Substitutions in a minibinder against a Thalassolituus MGMT family protein

The target is an MGMT family protein from Thalassolituus. The site is one face of a helix near its N terminus, together with the neighbouring loops, and the binder is a helical protein of 87 residues.

Target sequence: MPEEIQTPSDEERLYIALSSVPAGRVIAYGELARLAGLPGRARWAGRTLSKLPDGTALPWHRVINANRKISLPNGSPGYEEQRQRLLSEGIHFSPAGTIDRKFLLT

Starting binder: EEYKKILKSSGYNKVDLRVLALIMSEVARKIDSFKSIEEIEKYFEENYGSFAKIGFEILKEIGGINDLEEFKKAYRELVRELWEELR

All structures and effects of substitutions described here are computed, not measured.

The binder's second helix supplies most of the starting interface. Its Val15, Val19, Leu22 and Ile23 cover a largely nonpolar strip that includes the target's Pro8, Tyr15, Ile16, Pro53 and Leu58, while its Asp16 and Arg18 make polar contacts. Each variant is made from, and compared with, the best design so far, which we call the template.

The first variant has methionine in place of Asp16 and isoleucine in place of Leu22 on the second helix, with tryptophan in place of Tyr48 in a loop. It is predicted to bind far more weakly. In the template, Asp16 hydrogen bonds to the target's Thr56 and Ala57, while Leu22 and Tyr48 both lean on target Ile16. The variant cannot be placed reliably on the target, so we have no new contacts with which to divide the blame.

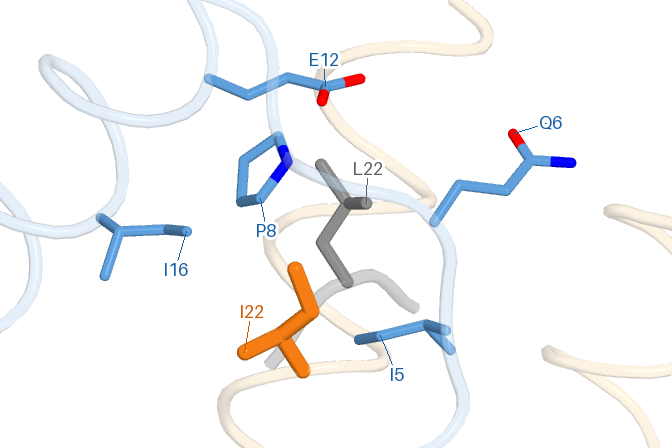
Isoleucine (orange) in place of Leu22 (gray), with target Gln6, Pro8, Glu12 and Ile16 in blue. Throughout, dashed lines are the polar contacts of just the one model drawn; only those that persist from model to model count as bonds in the text.

Serine in place of Val15, early in the second helix, is predicted to impair binding. Valine rests against the rings of the target's Tyr15 and Pro53, whereas serine only grazes the proline. A small hydroxyl side chain is probably poor cover for these nonpolar surfaces.

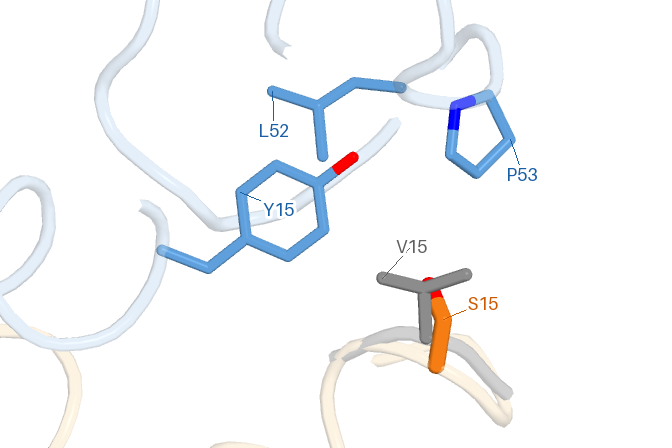
Serine in place of Val15, beside target Tyr15, Leu52 and Pro53.

With tyrosine in place of Arg18 and isoleucine in place of Arg29 on the second helix, plus lysine in place of Trp83 on the fifth, the modelled interface deteriorates sharply. Tyrosine hydrogen bonds to target Glu12 but cannot reproduce arginine's salt bridge. Ile29 loses a faint contact with target Ile5, and neither Lys83 nor Leu22 now lies against target Gln6. Both the lost charge pair and the lost packing could contribute.

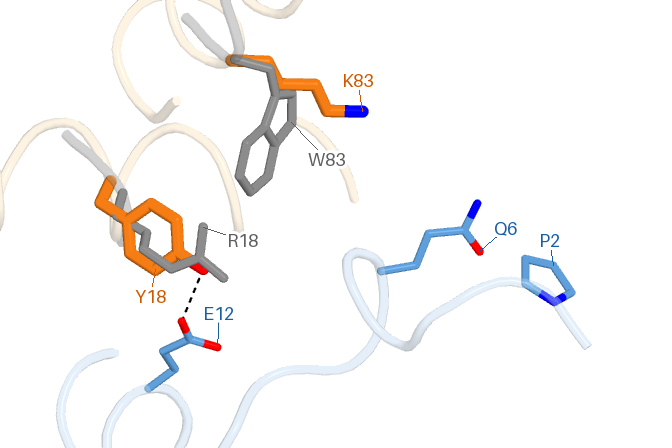
Tyrosine in place of Arg18 and lysine in place of Trp83, with target Pro2, Gln6 and Glu12.

Aspartate in place of Tyr12, in the loop before the second helix, together with valine in place of Arg18, is expected to reduce affinity. Aspartate gives up the ring's contact with target Ala57, and the short, uncharged valine hardly reaches target Glu12. The binder's Ile23 also comes off target Ile16. The salt bridge has again disappeared, though again alongside other losses.

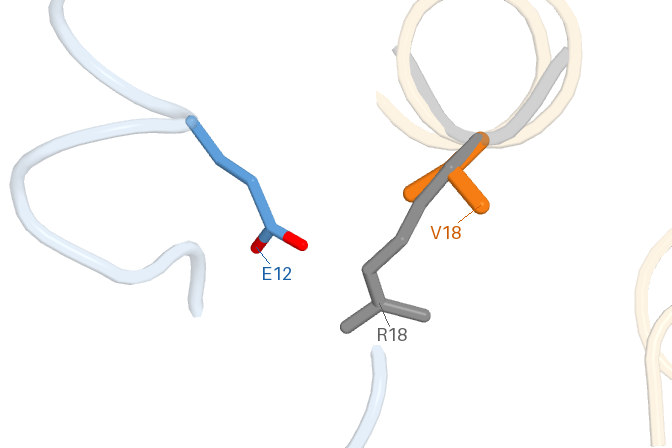
Valine in place of Arg18, opposite target Glu12.

A variant with arginine in place of Ser10 on the first helix and asparagine in place of Val19 on the second scores far below the template. Ser10 has no stable contact to lose, but Val19 nestles among the target's Tyr15, Ile16 and Leu58. No dependable bound arrangement emerges. The likelier cause is asparagine, whose amide would be costly to bury among those side chains.

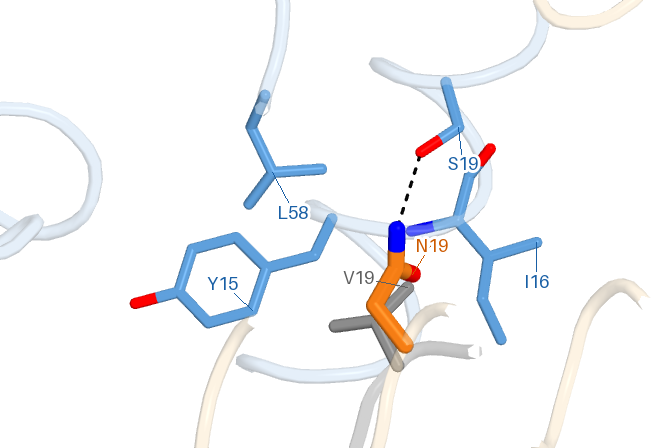
Asparagine in place of Val19, with target Tyr15, Ile16, Ser19 and Leu58.

Methionine in place of Asp16, now on its own, is predicted to impair binding severely. Aspartate hydrogen bonds to the target's Thr56 and to the backbone of its Ala57, and with methionine there the binder has no well-defined position. A flexible thioether is a poor substitute for a carboxylate, which presumably fastens the helix to this target loop. This substitution would be enough to account for the first variant's result.

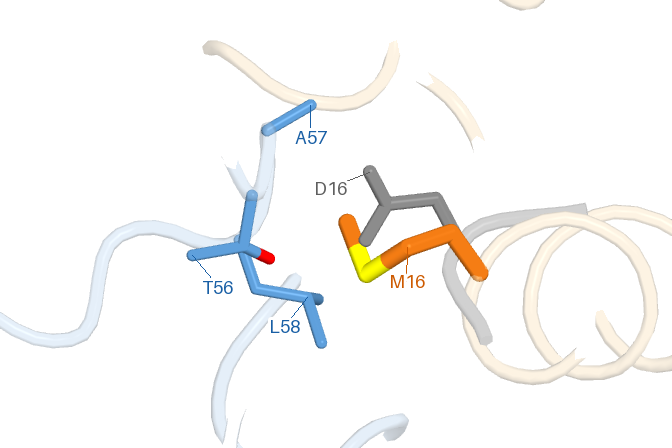
Methionine in place of Asp16, beside target Thr56, Ala57 and Leu58.

Alanine in place of Val19, combined with isoleucine in place of Leu22, is expected to reduce affinity greatly. The original pair flanks target Ile16, with Leu22 extending to the target's Gln6, Pro8 and Glu12. The variant's placement is too uncertain to inspect. Alanine may leave a cavity, and the beta-branched isoleucine may fit differently from leucine, but neither is tested alone.

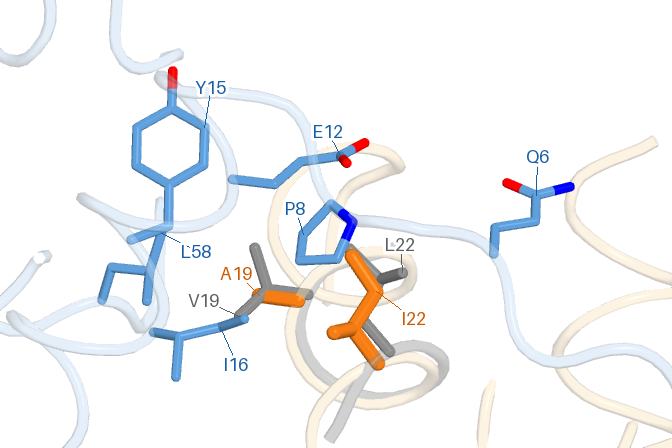
Alanine in place of Val19 and isoleucine in place of Leu22, with target Pro8, Glu12, Tyr15, Ile16 and Leu58.

Histidine in place of Leu22 and tyrosine in place of Arg29 leave predicted binding about the same. Histidine keeps leucine's packing partners and adds hydrogen bonds to the target's Glu12 and the backbone of its Gln6, while tyrosine settles against target Pro2. The new bonds may merely repay the cost of removing water from a polar ring. The starting design remains the template.

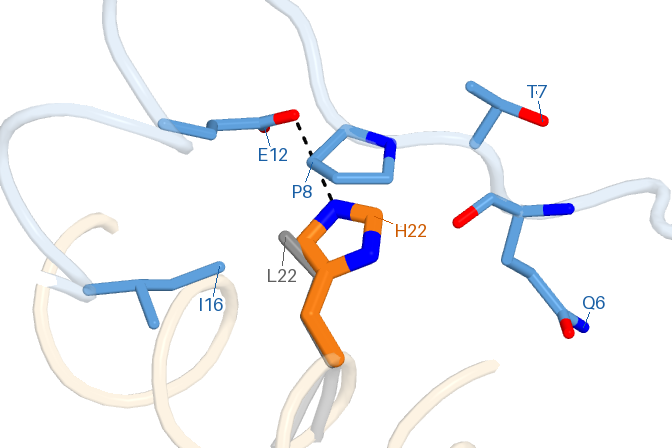
Histidine in place of Leu22, among target Gln6, Pro8, Glu12 and Ile16.

Proline in place of Gly49, in the loop after the third helix, is predicted to improve binding. Glycine only brushes the target's Ser19 and Ser20, whereas the proline ring lies against its Ser20 and Pro22. Next door, the binder's Ser50 now packs against target Ser19 and hydrogen bonds to its backbone, although Phe51 lets go of target Ala57. Proline probably both adds surface and stiffens the loop in a useful shape. This variant becomes the template.

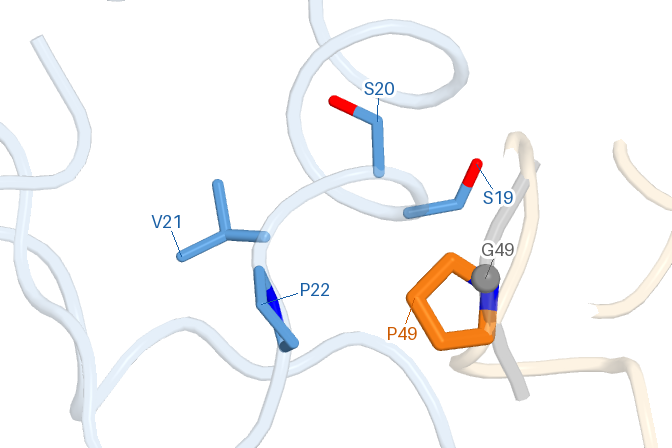
Proline in place of Gly49, with target Ser19, Ser20, Val21 and Pro22.

The next variant carries glutamate in place of Arg29, arginine in place of Lys42 on the third helix, and alanine in place of Ser50. It scores about level with the template and is not kept. Arg29, which in this template hydrogen bonds to the backbone of target Glu3, gives way to a glancing contact, and position 42 stays off the interface. Alanine loses the hydroxyl's bond but keeps the main-chain bond to target Ser19 and reaches target Pro59, so the hydroxyl looks dispensable.

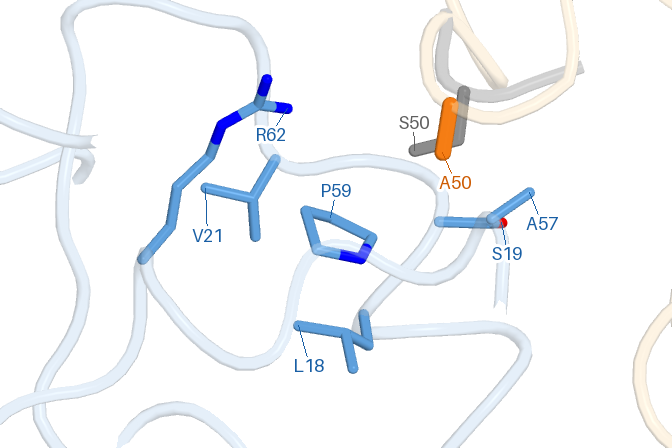
Alanine in place of Ser50, near target Ser19, Ala57 and Pro59.

Alanine in place of Val15, asparagine in place of Leu22 and histidine in place of Arg29 give a variant predicted to bind much more weakly. Ala15 only skims the target's Tyr15 and Leu52, Asn22 retains just target Ile16, and His29 has no lasting partner. Ser50 also loses its hydrogen bonds to target Ser19. Thinning the contacts all along the helix seems to loosen the loop as well.

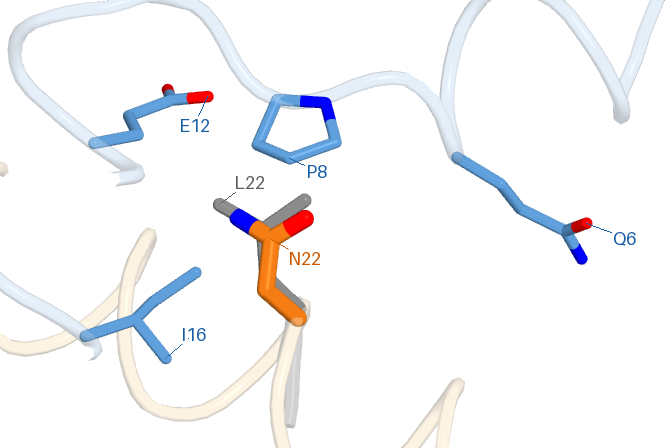
Asparagine in place of Leu22, with target Gln6, Pro8, Glu12 and Ile16.

With proline in place of Ser25, within the second helix, the modelled interface deteriorates markedly. Neither residue makes much contact, but Leu22 and Trp83 both leave target Gln6, and Trp83 instead meets the target's Pro2 and Ile5. Proline lacks the amide hydrogen that a helix needs, so local strain is a plausible cause of the rearrangement.

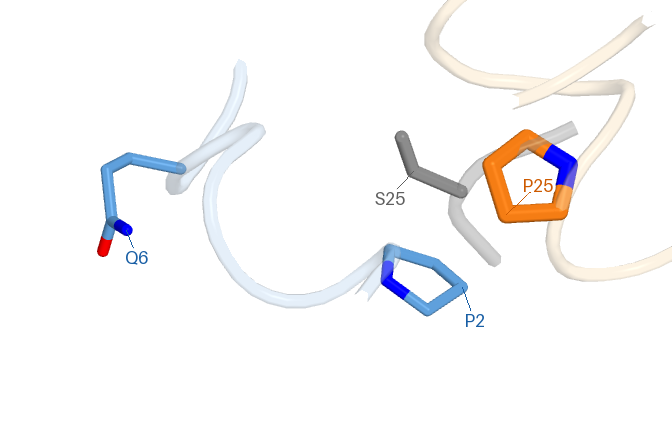
Proline in place of Ser25, near target Pro2 and Gln6.

Arginine in place of Val19, isoleucine in place of the loop residue Phe51 and glutamate in place of the terminal Arg87 are expected to reduce affinity steeply. In the template, Val19 and Phe51 both press on target Leu58, while Arg87 makes no regular contact. No trustworthy complex is obtained. A long, charged side chain in valine's nonpolar niche is the natural suspect, though losing the phenyl ring may matter too.

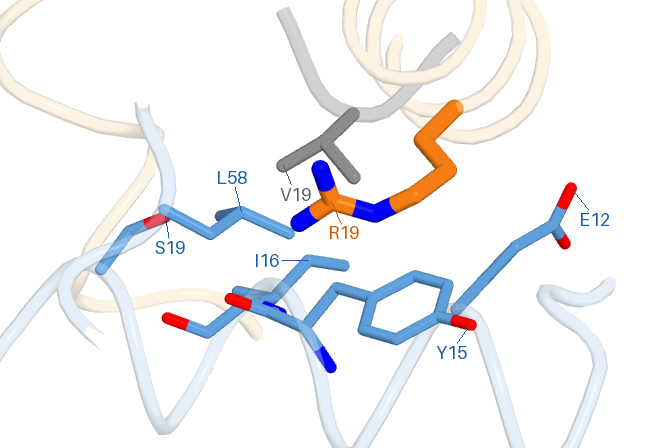
Arginine in place of Val19, with target Glu12, Tyr15, Ile16 and Leu58.

A variant with leucine in place of both Val15 and Ser50, and aspartate in place of Ile65 in a later loop, is predicted to bind more tightly. Leu15 holds the target's Tyr15 and Pro53 and extends to its Leu58. Leu50 still touches target Ser19 but trades the hydrogen bonds for packing against target Ala57 and Leu58. Position 65 does not engage the target. The added nonpolar contact apparently outweighs Asn13 easing off target Pro53 and Phe51 off target Leu58. All three substitutions enter the template.

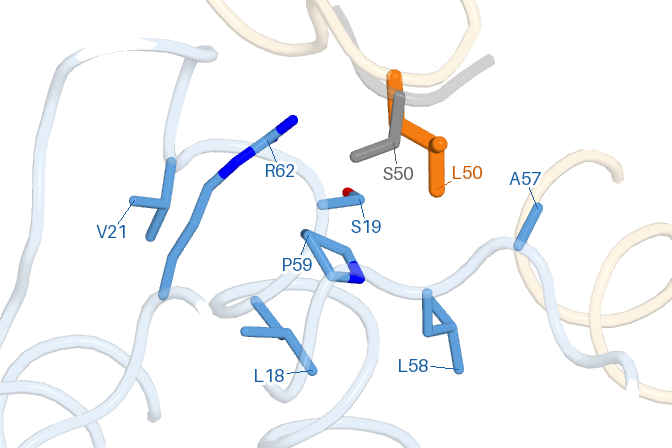
Leucine in place of Ser50, beside target Ser19, Ala57, Leu58 and Pro59.

With threonine in place of the loop residue Asn13, phenylalanine in place of Leu20 on the second helix and alanine in place of Leu50, the modelled interface improves. Threonine sits against target Pro53, which asparagine was only brushing. Alanine restores the main-chain bond to target Ser19, and target Leu58 regains Phe51 while losing Leu15. The smaller residue may let the loop seat more closely. Position 20 has no consistent contact either way, so the contacts reveal no role for it. All three are carried forward.

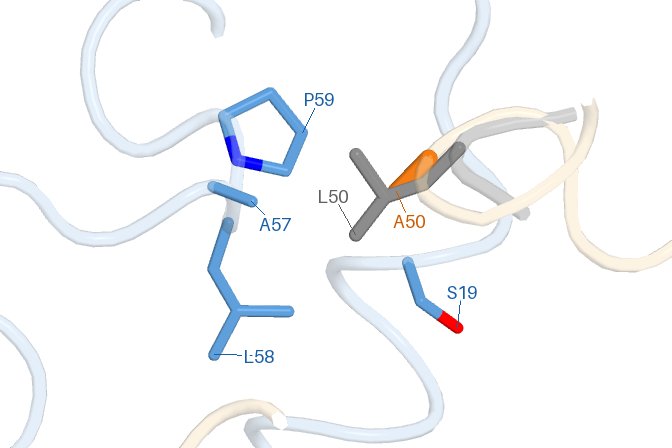
Alanine in place of Leu50, with target Ser19, Ala57, Leu58 and Pro59.

Phenylalanine in place of Tyr12 and valine in place of Ile23 are expected to enhance affinity. Phenylalanine covers target Ala57 as tyrosine did, while valine draws back from target Ile16, only lightly touching it and target Ser19. The binder's Ala50 gains contact with target Pro59. A small resettling of the binder is possible, but the contacts do not clearly explain the gain. The template takes both substitutions.

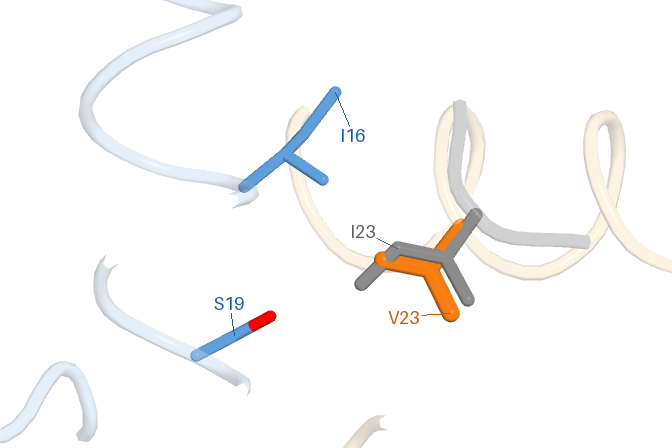
Valine in place of Ile23, near target Ile16 and Ser19.

Glycine in place of Asp16, glutamine in place of Glu26 on the same helix and tryptophan in place of Phe51 yield a variant that scores far below the template. Its position on the target is unresolved. Glu26 was only at the fringe of target Ile16, so suspicion falls on glycine, which removes the carboxylate, and on tryptophan, which may crowd phenylalanine's place by the target's Ser19 and Leu58.

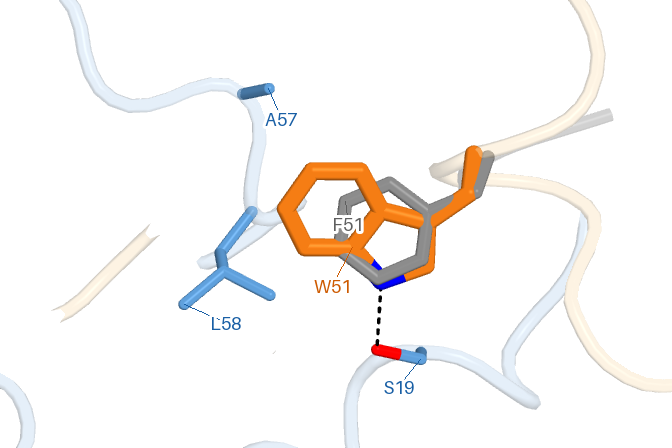
Tryptophan in place of Phe51, with target Ser19, Ala57 and Leu58.

Histidine in place of both Gly11, in the first loop, and Asp16 is predicted to impair binding greatly. His11, like glycine, makes only marginal contact. His16 hydrogen bonds to target Thr56 and meets target Pro53 and Leu58, but the bond to the backbone of target Ala57 is gone. Phe12 also leaves that alanine, and Thr13 and Leu15 leave target Pro53. The bulkier ring at position 16 may be displacing its neighbours.

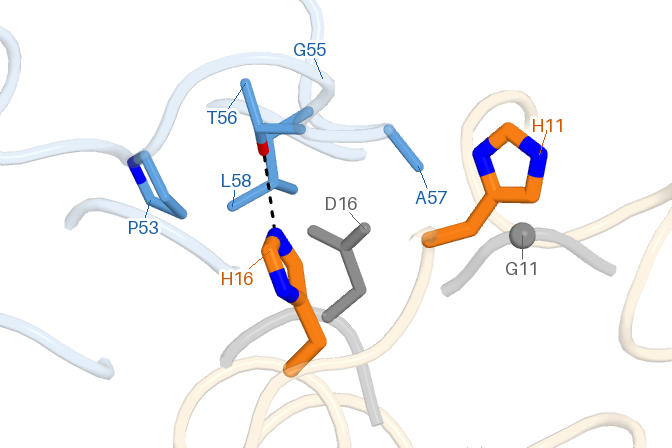
Histidine in place of Gly11 and of Asp16, with target Pro53, Gly55, Thr56, Ala57 and Leu58.

The best design overall is therefore the template carrying Phe12, Thr13, Leu15, Phe20, Val23, Pro49, Ala50 and Asp65. It is predicted to bind far more tightly than the starting design, and its interface is modelled with confidence.

Final binder: EEYKKILKSSGFTKLDLRVFALVMSEVARKIDSFKSIEEIEKYFEENYPAFAKIGFEILKEIGGDNDLEEFKKAYRELVRELWEELR

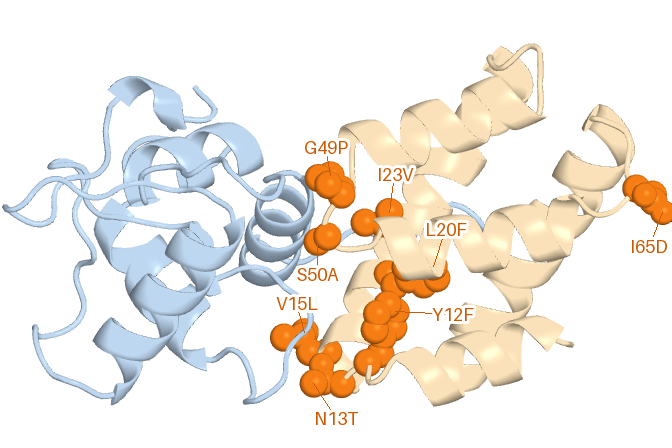
The final complex, with the target pale blue, the binder pale orange and side chains that differ from the start as orange spheres.

For this target, the predictions favor a helix with a nonpolar face held between polar anchors. The best-supported anchor is the binder's Asp16, bonded to target Thr56 and the backbone of target Ala57; Arg18, paired with target Glu12, appears to be another. Position 19 seems to want a compact hydrophobe such as valine against the target's Tyr15, Ile16 and Leu58, and position 15 a valine or leucine spanning the target's Tyr15 and Pro53. Position 22 suits a side chain that reaches from target Pro8 to Ile16, as leucine and histidine do.

Around that helix, the predictions favor proline at loop position 49, the only gain traced to a single substitution. The best design follows it with a small Ala50, whose backbone bonds to target Ser19, and Phe51 against target Leu58. It also has Thr13 on target Pro53 and aromatic rings at positions 12 and 83 on the target's Ala57 and Gln6. The clearest things to avoid are replacing Asp16, putting serine at position 15 and putting proline inside the contact helix. Shrinking Val19, making it polar or charged, and removing Arg18 also look unfavorable, although that evidence comes only from combined substitutions.